Client: My target is a RusA-like resolvase: MTILTLDVPRPPMTANQQRSWHWRKVHQAKNLAETLVWAAAKQARIRPLTAPQTVSVVWYTPDARRRDTDALGPMLKASLDALVKSGVLVDDDSKHVTATSMAIELDRDRPRIEIHIQETP

My starting binder is a nanobody: EVQLVESGGGLVQAGGSLRLSCAASGFTVSTDYMGWYRQAPGKQRVVVASIDKYGITAYPDSVKGRFTISRDNAKNTVYLQMNSLKPEDTAVYYCAKLDPSTDQVKFHWGQGTQVTVSS

Folding the sequences together gives this model.
Amino acid sequence: MTILTLDVPRPPMTANQQRSWHWRKVHQAKNLAETLVWAAAKQARIRPLTAPQTVSVVWYTPDARRRDTDALGPMLKASLDALVKSGVLVDDDSKHVTATSMAIELDRDRPRIEIHIQETP
Amino acid sequence: EVQLVESGGGLVQAGGSLRLSCAASGFTVSTDYMGWYRQAPGKQRVVVASIDKYGITAYPDSVKGRFTISRDNAKNTVYLQMNSLKPEDTAVYYCAKLDPSTDQVKFHWGQGTQVTVSS
Repeated sequence: MTILTLDVPRPPMTANQQRSWHWRKVHQAKNLAETLVWAAAKQARIRPLTAPQTVSVVWYTPDARRRDTDALGPMLKASLDALVKSGVLVDDDSKHVTATSMAIELDRDRPRIEIHIQETP
Repeated sequence: EVQLVESGGGLVQAGGSLRLSCAASGFTVSTDYMGWYRQAPGKQRVVVASIDKYGITAYPDSVKGRFTISRDNAKNTVYLQMNSLKPEDTAVYYCAKLDPSTDQVKFHWGQGTQVTVSS
């Protein structure tokens, strides 16, 4: 199992923000999210994963405010795209990524985003 | 107040070298993710180098081995050394700083510096 960590307290854009923001702001937030995952993948020097994978995004939140887990939809999409662009994944179709998940956990001491990449059992 | 000022751009022949500088104020360059991006006419702004708070760097394959990001903490400055320049490297180059604010995660950008590589 491979875990990439983004040292940010929240995703650059939630699903609600994607629906409400001007297109230029949405584009900038997508680029930022992809860049962060891409940089983490390159820095971890992960060799290409050719076997099928599951990919999970886990947001460790700085507080206990109410949040829907599907807020991470844009972050998950950016993560998949960045994993392909970085060469960690061959492709993000269902043959290469068999399942995805989103989760929210509380961590007041170290808020962050983790991308978990695990070989499909 | 965060400010980023790029310099060092110009016209260079293919195969040449340039060093870009990003003078920072309002923060310490060693505390956050910083990067260099470029934007060619009609194209999206894309990353060409990044450095995290631990000093670990990353590069896209198109520039790996030719470009090097570094920082000088004493001068509060980030550099991009560009070697073996190609015409496709022609772009406006931007310095970026990650702002990890709890309100909105975003980049702060400099004004950009033009790099033109002639064949």

How does it sit on the target?

Consultant: Every structure and outcome here comes from computational prediction, not from an assay. Numbering runs sequentially along each chain, without an antibody scheme.

The binder's CDR2 and nearby framework lie against a target helix. Binder Val47, Ala58 and Pro60 gather around target Trp38, while binder Asp52, Ile56 and Ala58 meet target Gln43. Tyr33 in CDR1 rests on target Ala39. Salt bridges join binder Lys53 to target Asp7 and binder Asp61 to target Lys42. In CDR3, Val105 lies against a target loop, and Leu98 and Phe107 touch target Leu36 and Leu32 respectively.

Client: As a first step, what effect does the binder replacement Ala58Arg have?

Consultant: A very unfavourable one: predicted binding suffers badly. This CDR2 alanine sits against target Trp38 and Gln43, and with arginine no reliable complex emerges. A long, charged side chain probably cannot fit where a methyl group does.

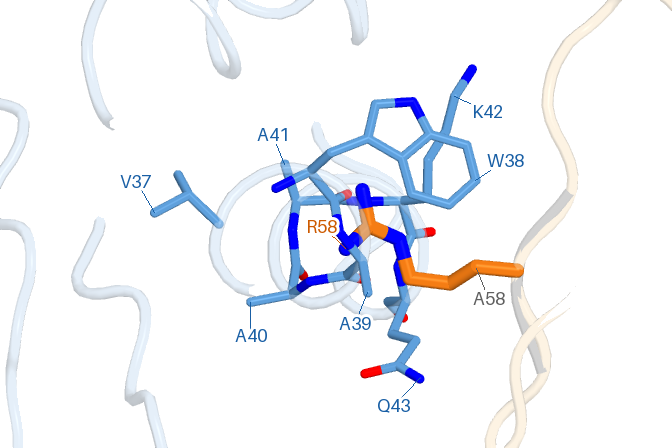
Ala58Arg overlaid on the earlier pose, with the old side chain gray, the new one orange and target residues, including Trp38 and Gln43, blue. The close-ups each come from a single predicted structure, whose polar contacts are dashed; a bond that most other predictions lack is treated as absent in the text.

Client: In which direction does Val105Ala move binding?

Consultant: Sharply downward, in the prediction. Valine nestles against Val8, Arg10 and Pro12 of the target loop, whereas the alanine variant has no dependable placement. Trimming the branches likely removes nonpolar surface that anchors CDR3.

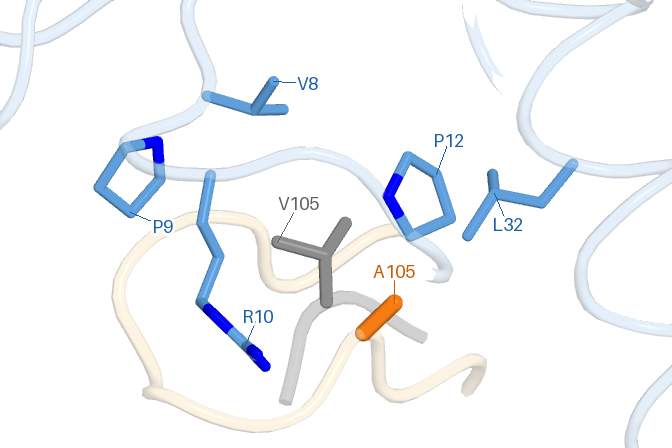
Val105Ala overlaid on the earlier pose, beside target Val8, Arg10 and Pro12.

Client: Does the binder attach better after Lys53Arg?

Consultant: No, it is predicted to attach less well. The CDR2 lysine pairs with target Asp7, and with arginine the docking becomes uncertain. Both are positive, so the shape or reach of the charged group may matter too.

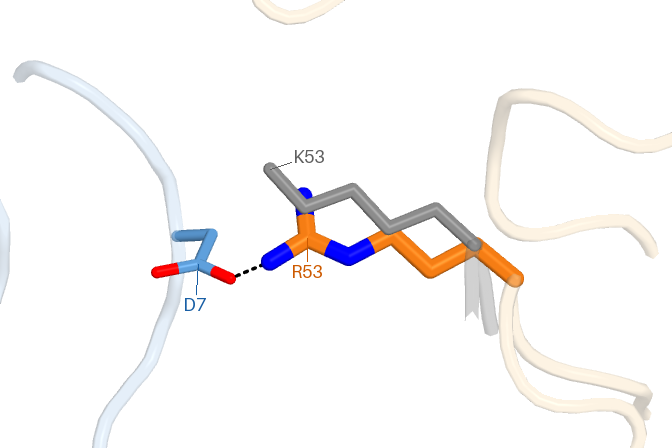
Lys53Arg with target Asp7.

Client: Is the Tyr54Trp variant a poorer binder than the running best?

Consultant: Yes, a far poorer one, as modelled. This CDR2 tyrosine has no consistent contact with the target, yet the tryptophan variant cannot be placed reliably. The contacts do not explain the loss.

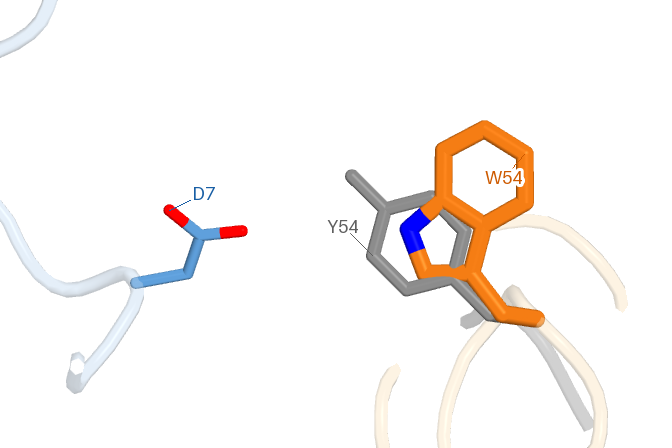
Tyr54Trp overlaid on the earlier pose, with target Asp7.

Client: Does Phe107Leu make the binder stickier?

Consultant: Yes, it is predicted to be stickier, and it becomes the running best. Both side chains rest against target Leu32 from CDR3. Leucine keeps that hydrophobic pairing and may fit it more comfortably than a broad, rigid ring.

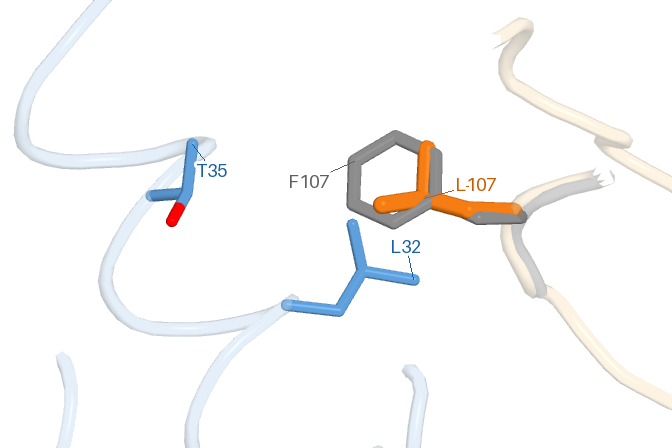
Phe107Leu with target Leu32 and Thr35.

Client: With that carried forward, how would you characterise Asp103Tyr?

Consultant: Neutral: computed binding is essentially unaltered. Either residue at this CDR3 position only grazes target Arg10, so neither the acid nor the ring seems to contribute much. Aspartate stays.

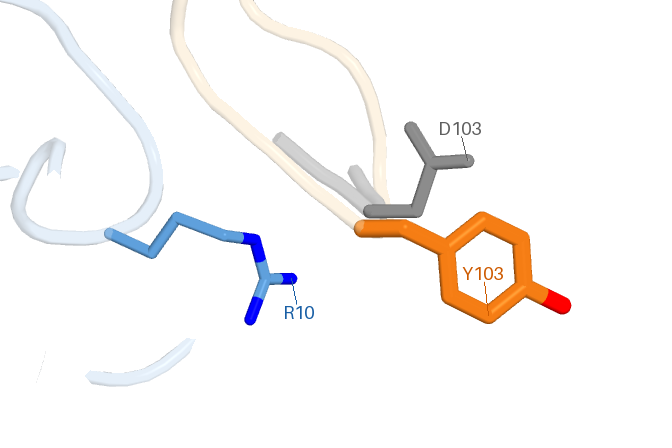
Asp103Tyr with target Arg10.

Client: Which way does binding go with Thr102Glu?

Consultant: Neither way appreciably, by prediction, so threonine stays. Both residues form a backbone hydrogen bond with target Arg10. Such a bond can survive a change of side chain, and the added negative charge gains no salt bridge with that arginine.

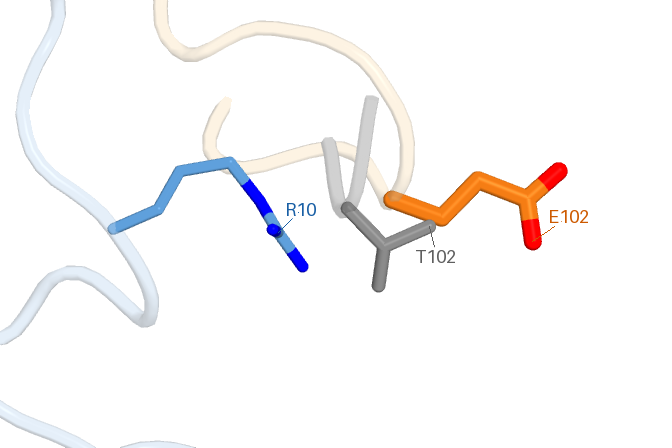
Thr102Glu with target Arg10.

Client: Does Ala58Leu help the binder attach?

Consultant: No, it is expected to attach far less well. In the running best the alanine lies against target Trp38, and leucine leaves the complex unresolved. Since both a charged and a hydrophobic replacement fare badly here, size is the likely problem.

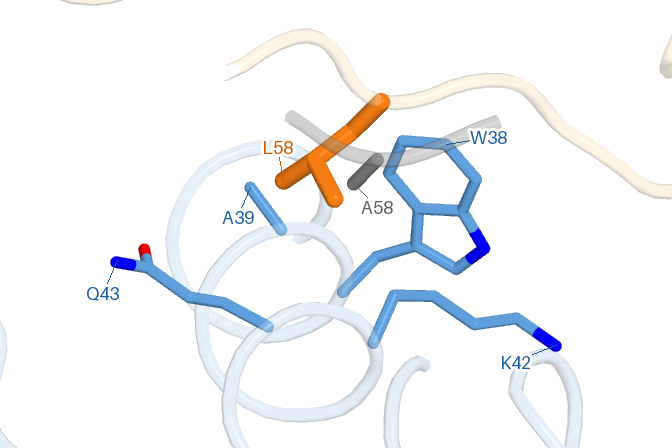
Ala58Leu with target Trp38, Ala39, Lys42 and Gln43.

Client: Does Lys106Gly give a poorer binder than the running best?

Consultant: Yes, much poorer in the prediction. Lysine and glycine alike only brush target Leu32, and the variant even adds a hydrogen bond from binder Gln104 to target Lys25. The contacts do not account for the drop; perhaps glycine makes CDR3 too flexible.

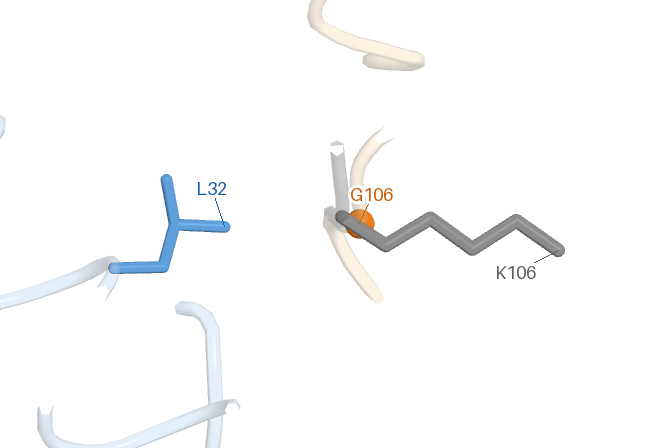
Lys106Gly with target Leu32.

Client: Is the binder stickier with Leu98Phe?

Consultant: No, it is modelled as far less sticky. This CDR3 leucine fits against target Leu32 and Leu36, but phenylalanine yields no trustworthy arrangement. The ring is hydrophobic too, so its bulk or flat shape probably suits this patch poorly.

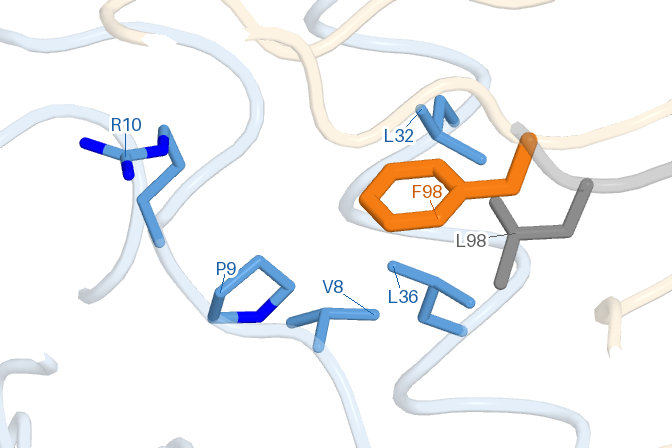
Leu98Phe with target Leu32, Leu36 and the loop from Val8 to Arg10.

Client: What is the effect of Gln104Trp?

Consultant: Strongly unfavourable for predicted binding. The CDR3 glutamine leans on target Trp21, and tryptophan keeps that contact while reaching target Lys25. Binder Ala58 also gains contact with target Ala39, and binder Pro100 a backbone hydrogen bond to target Arg10. These gains leave the loss unexplained: touching more of the target need not improve a design.

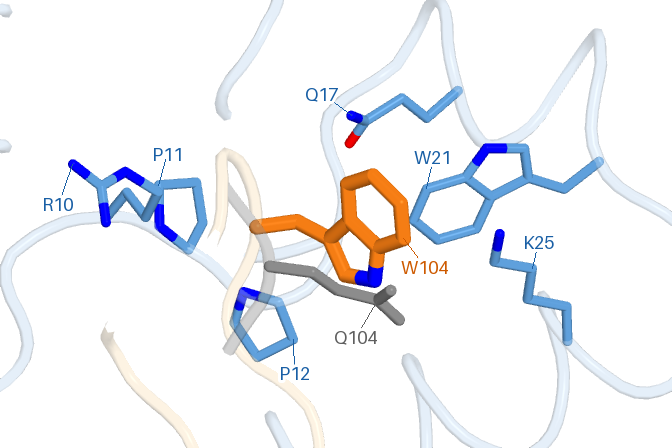
Gln104Trp with target residues including Arg10, Trp21 and Lys25.

Client: What direction does binding take with Asp52Tyr?

Consultant: Steeply downward, as computed. In the running best this CDR2 aspartate only skims target Gln43, and with tyrosine the binder finds no convincing position. There may be too little room for a ring, or aspartate may help shape CDR2.

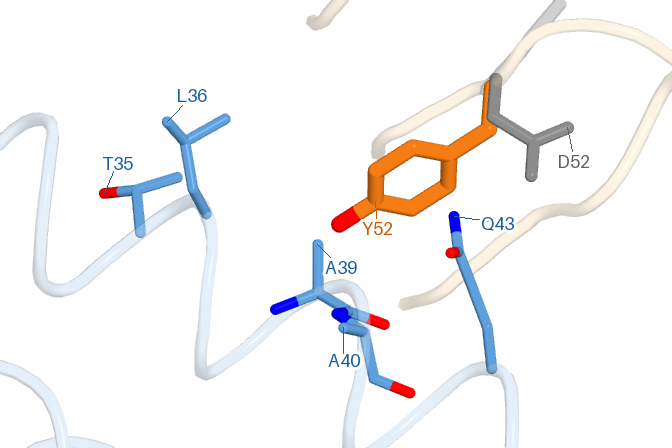
Asp52Tyr overlaid on the earlier pose, with target residues including Ala39 and Gln43.

Client: After Leu107Ile, does the binder attach better?

Consultant: No, predicted attachment is far weaker. Leucine meets target Leu32, while the isoleucine variant has no well-defined docking. Isoleucine is the same size but branches closer to the backbone. With phenylalanine also behind leucine, this position appears to select for shape as well as hydrophobicity.

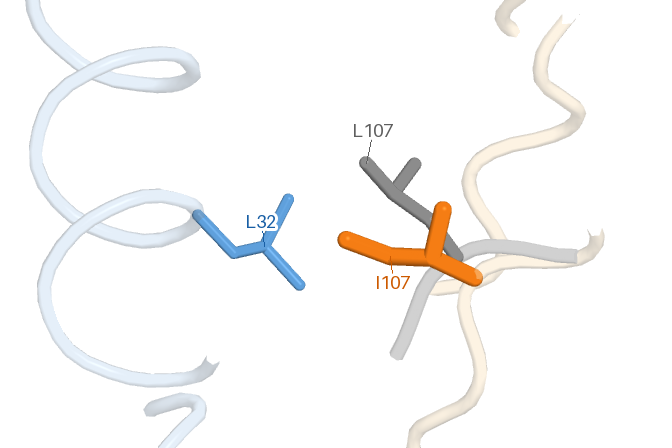
Leu107Ile overlaid on the earlier pose, with target Leu32.

Client: Is the Ile56Asp variant a poorer binder than the running best?

Consultant: No, it is predicted to be a better binder, and it takes over as the running best. Like isoleucine, aspartate lies against target Gln43 and has a backbone hydrogen bond to it. Nearby, binder Ala58 gains contact with target Ala39. A polar side chain may suit this spot beside a glutamine, or let CDR2 settle better on the helix.

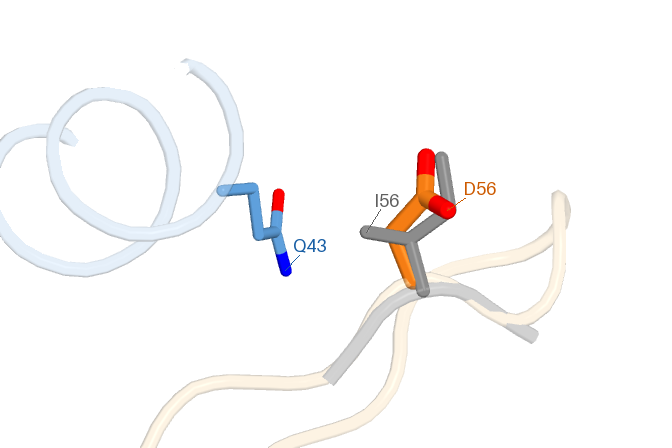
Ile56Asp with target Gln43.

Client: On that background, does Thr57Asn make it stickier?

Consultant: No, about equally sticky by prediction, so threonine stays. Both small polar residues make only glancing contact with target Gln43, which probably leaves little to gain or lose.

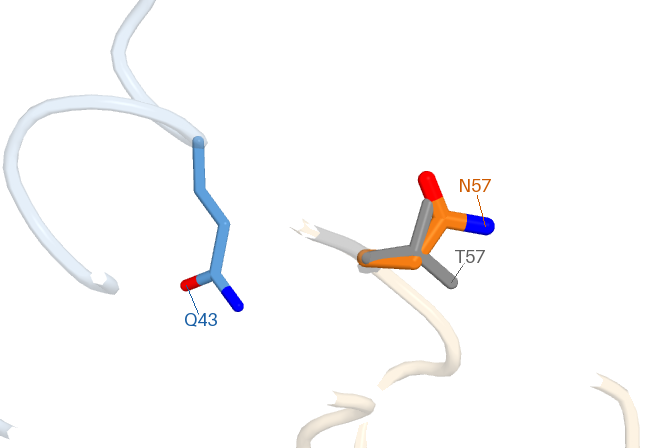
Thr57Asn with target Gln43.

Client: How does Lys53Glu affect binding?

Consultant: Very unfavourably, according to the prediction. Lysine forms the salt bridge with target Asp7, and the glutamate variant cannot be docked with any certainty. Reversing the charge would put two acids together, likely turning attraction into repulsion. That fits a larger loss than with arginine, which keeps the charge.

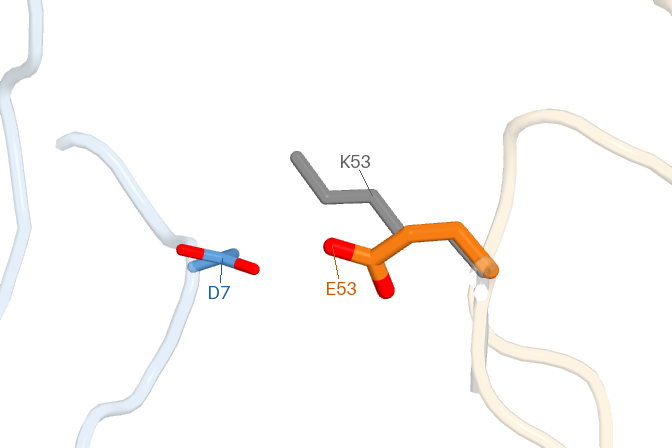
Lys53Glu overlaid on the earlier pose, with target Asp7.

Client: For Pro100Leu, which way does binding move?

Consultant: Upward: predicted binding improves, making this the running best. The CDR3 proline hardly reaches target Pro9, whereas leucine packs against it. Binder Thr102 loses its backbone hydrogen bond to target Arg10, so the new hydrophobic contact, perhaps helped by a freer backbone, seems to outweigh that bond.

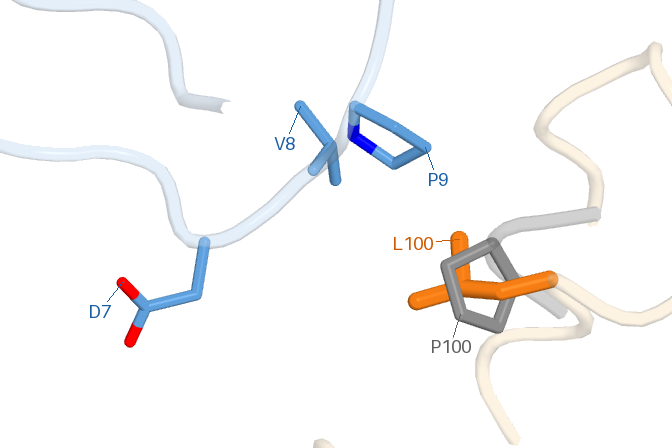
Pro100Leu with target Asp7, Val8 and Pro9.

Client: Does that design attach better with Gln104Tyr?

Consultant: No, it is expected to attach less well. Tyrosine keeps glutamine's contact with target Trp21 and adds both packing and a hydrogen bond with target Lys25, while binder Leu98 regains target Leu36. Again the contacts do not explain the decline. Both aromatic replacements lose ground here, so accommodating a ring may carry a cost.

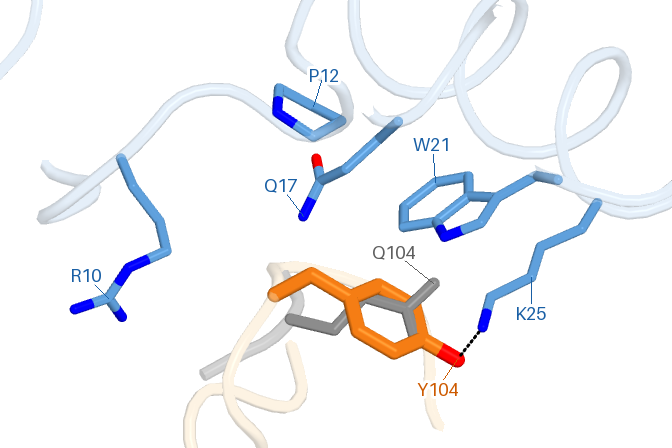
Gln104Tyr with target residues including Trp21 and Lys25.

Client: Is the Asp56Lys variant a poorer binder than the running best?

Consultant: No, it is modelled as roughly equivalent, and aspartate stays. The backbone hydrogen bond and packing with target Gln43 both persist. Since opposite charges do about equally well, the earlier gain over isoleucine probably owes more to polarity than to negative charge.

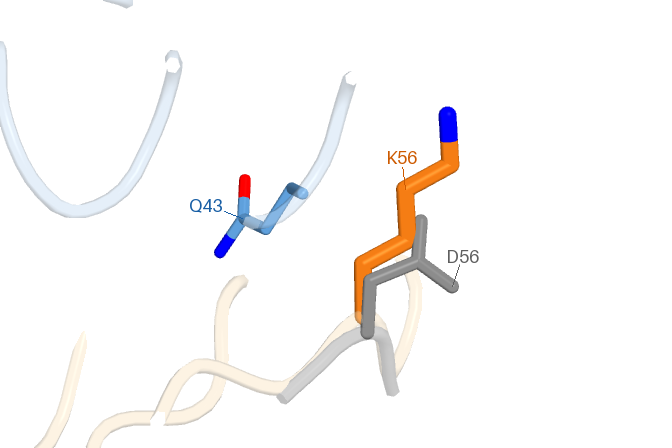
Asp56Lys with target Gln43.

Client: Which design comes out best overall?

Consultant: The one combining Ile56Asp, Pro100Leu and Phe107Leu. It is predicted to bind far better than the start, and its interface is modelled with confidence. Its sequence is: EVQLVESGGGLVQAGGSLRLSCAASGFTVSTDYMGWYRQAPGKQRVVVASIDKYGDTAYPDSVKGRFTISRDNAKNTVYLQMNSLKPEDTAVYYCAKLDLSTDQVKLHWGQGTQVTVSS

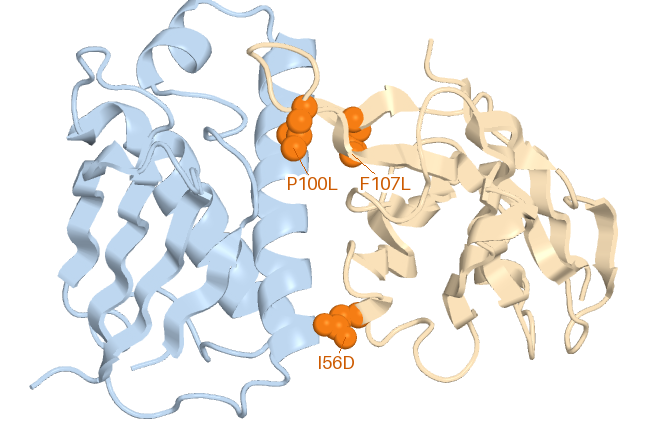
The whole final complex, with the target pale blue, the binder pale orange and the side chains from Ile56Asp, Pro100Leu and Phe107Leu as orange spheres.

Client: What does this target want from a binder?

Consultant: Along the target helix, the predictions favor compact nonpolar side chains around target Trp38: binder Val47, Pro60 and the very small Ala58. They favor binder leucines at 98 and 107 against target Leu32, and a polar residue of either charge at binder 56, with its backbone bond to target Gln43.

On the target loop, they favor hydrophobic packing from binder Leu100 and Val105, and lysine at binder 53 for target Asp7. Binder Gln104 is preferred to aromatics beside target Trp21. The salt bridge from binder Asp61 to target Lys42 remains, though no step tests it.

In the binder, the predictions argue against bulk at 58, large rings at 52, 98 and 104, an acid or arginine at 53, tryptophan at 54, alanine at 105, glycine at 106 and isoleucine at 107. Overall, they favor side chains that match the available space over larger ones that merely touch more of the target.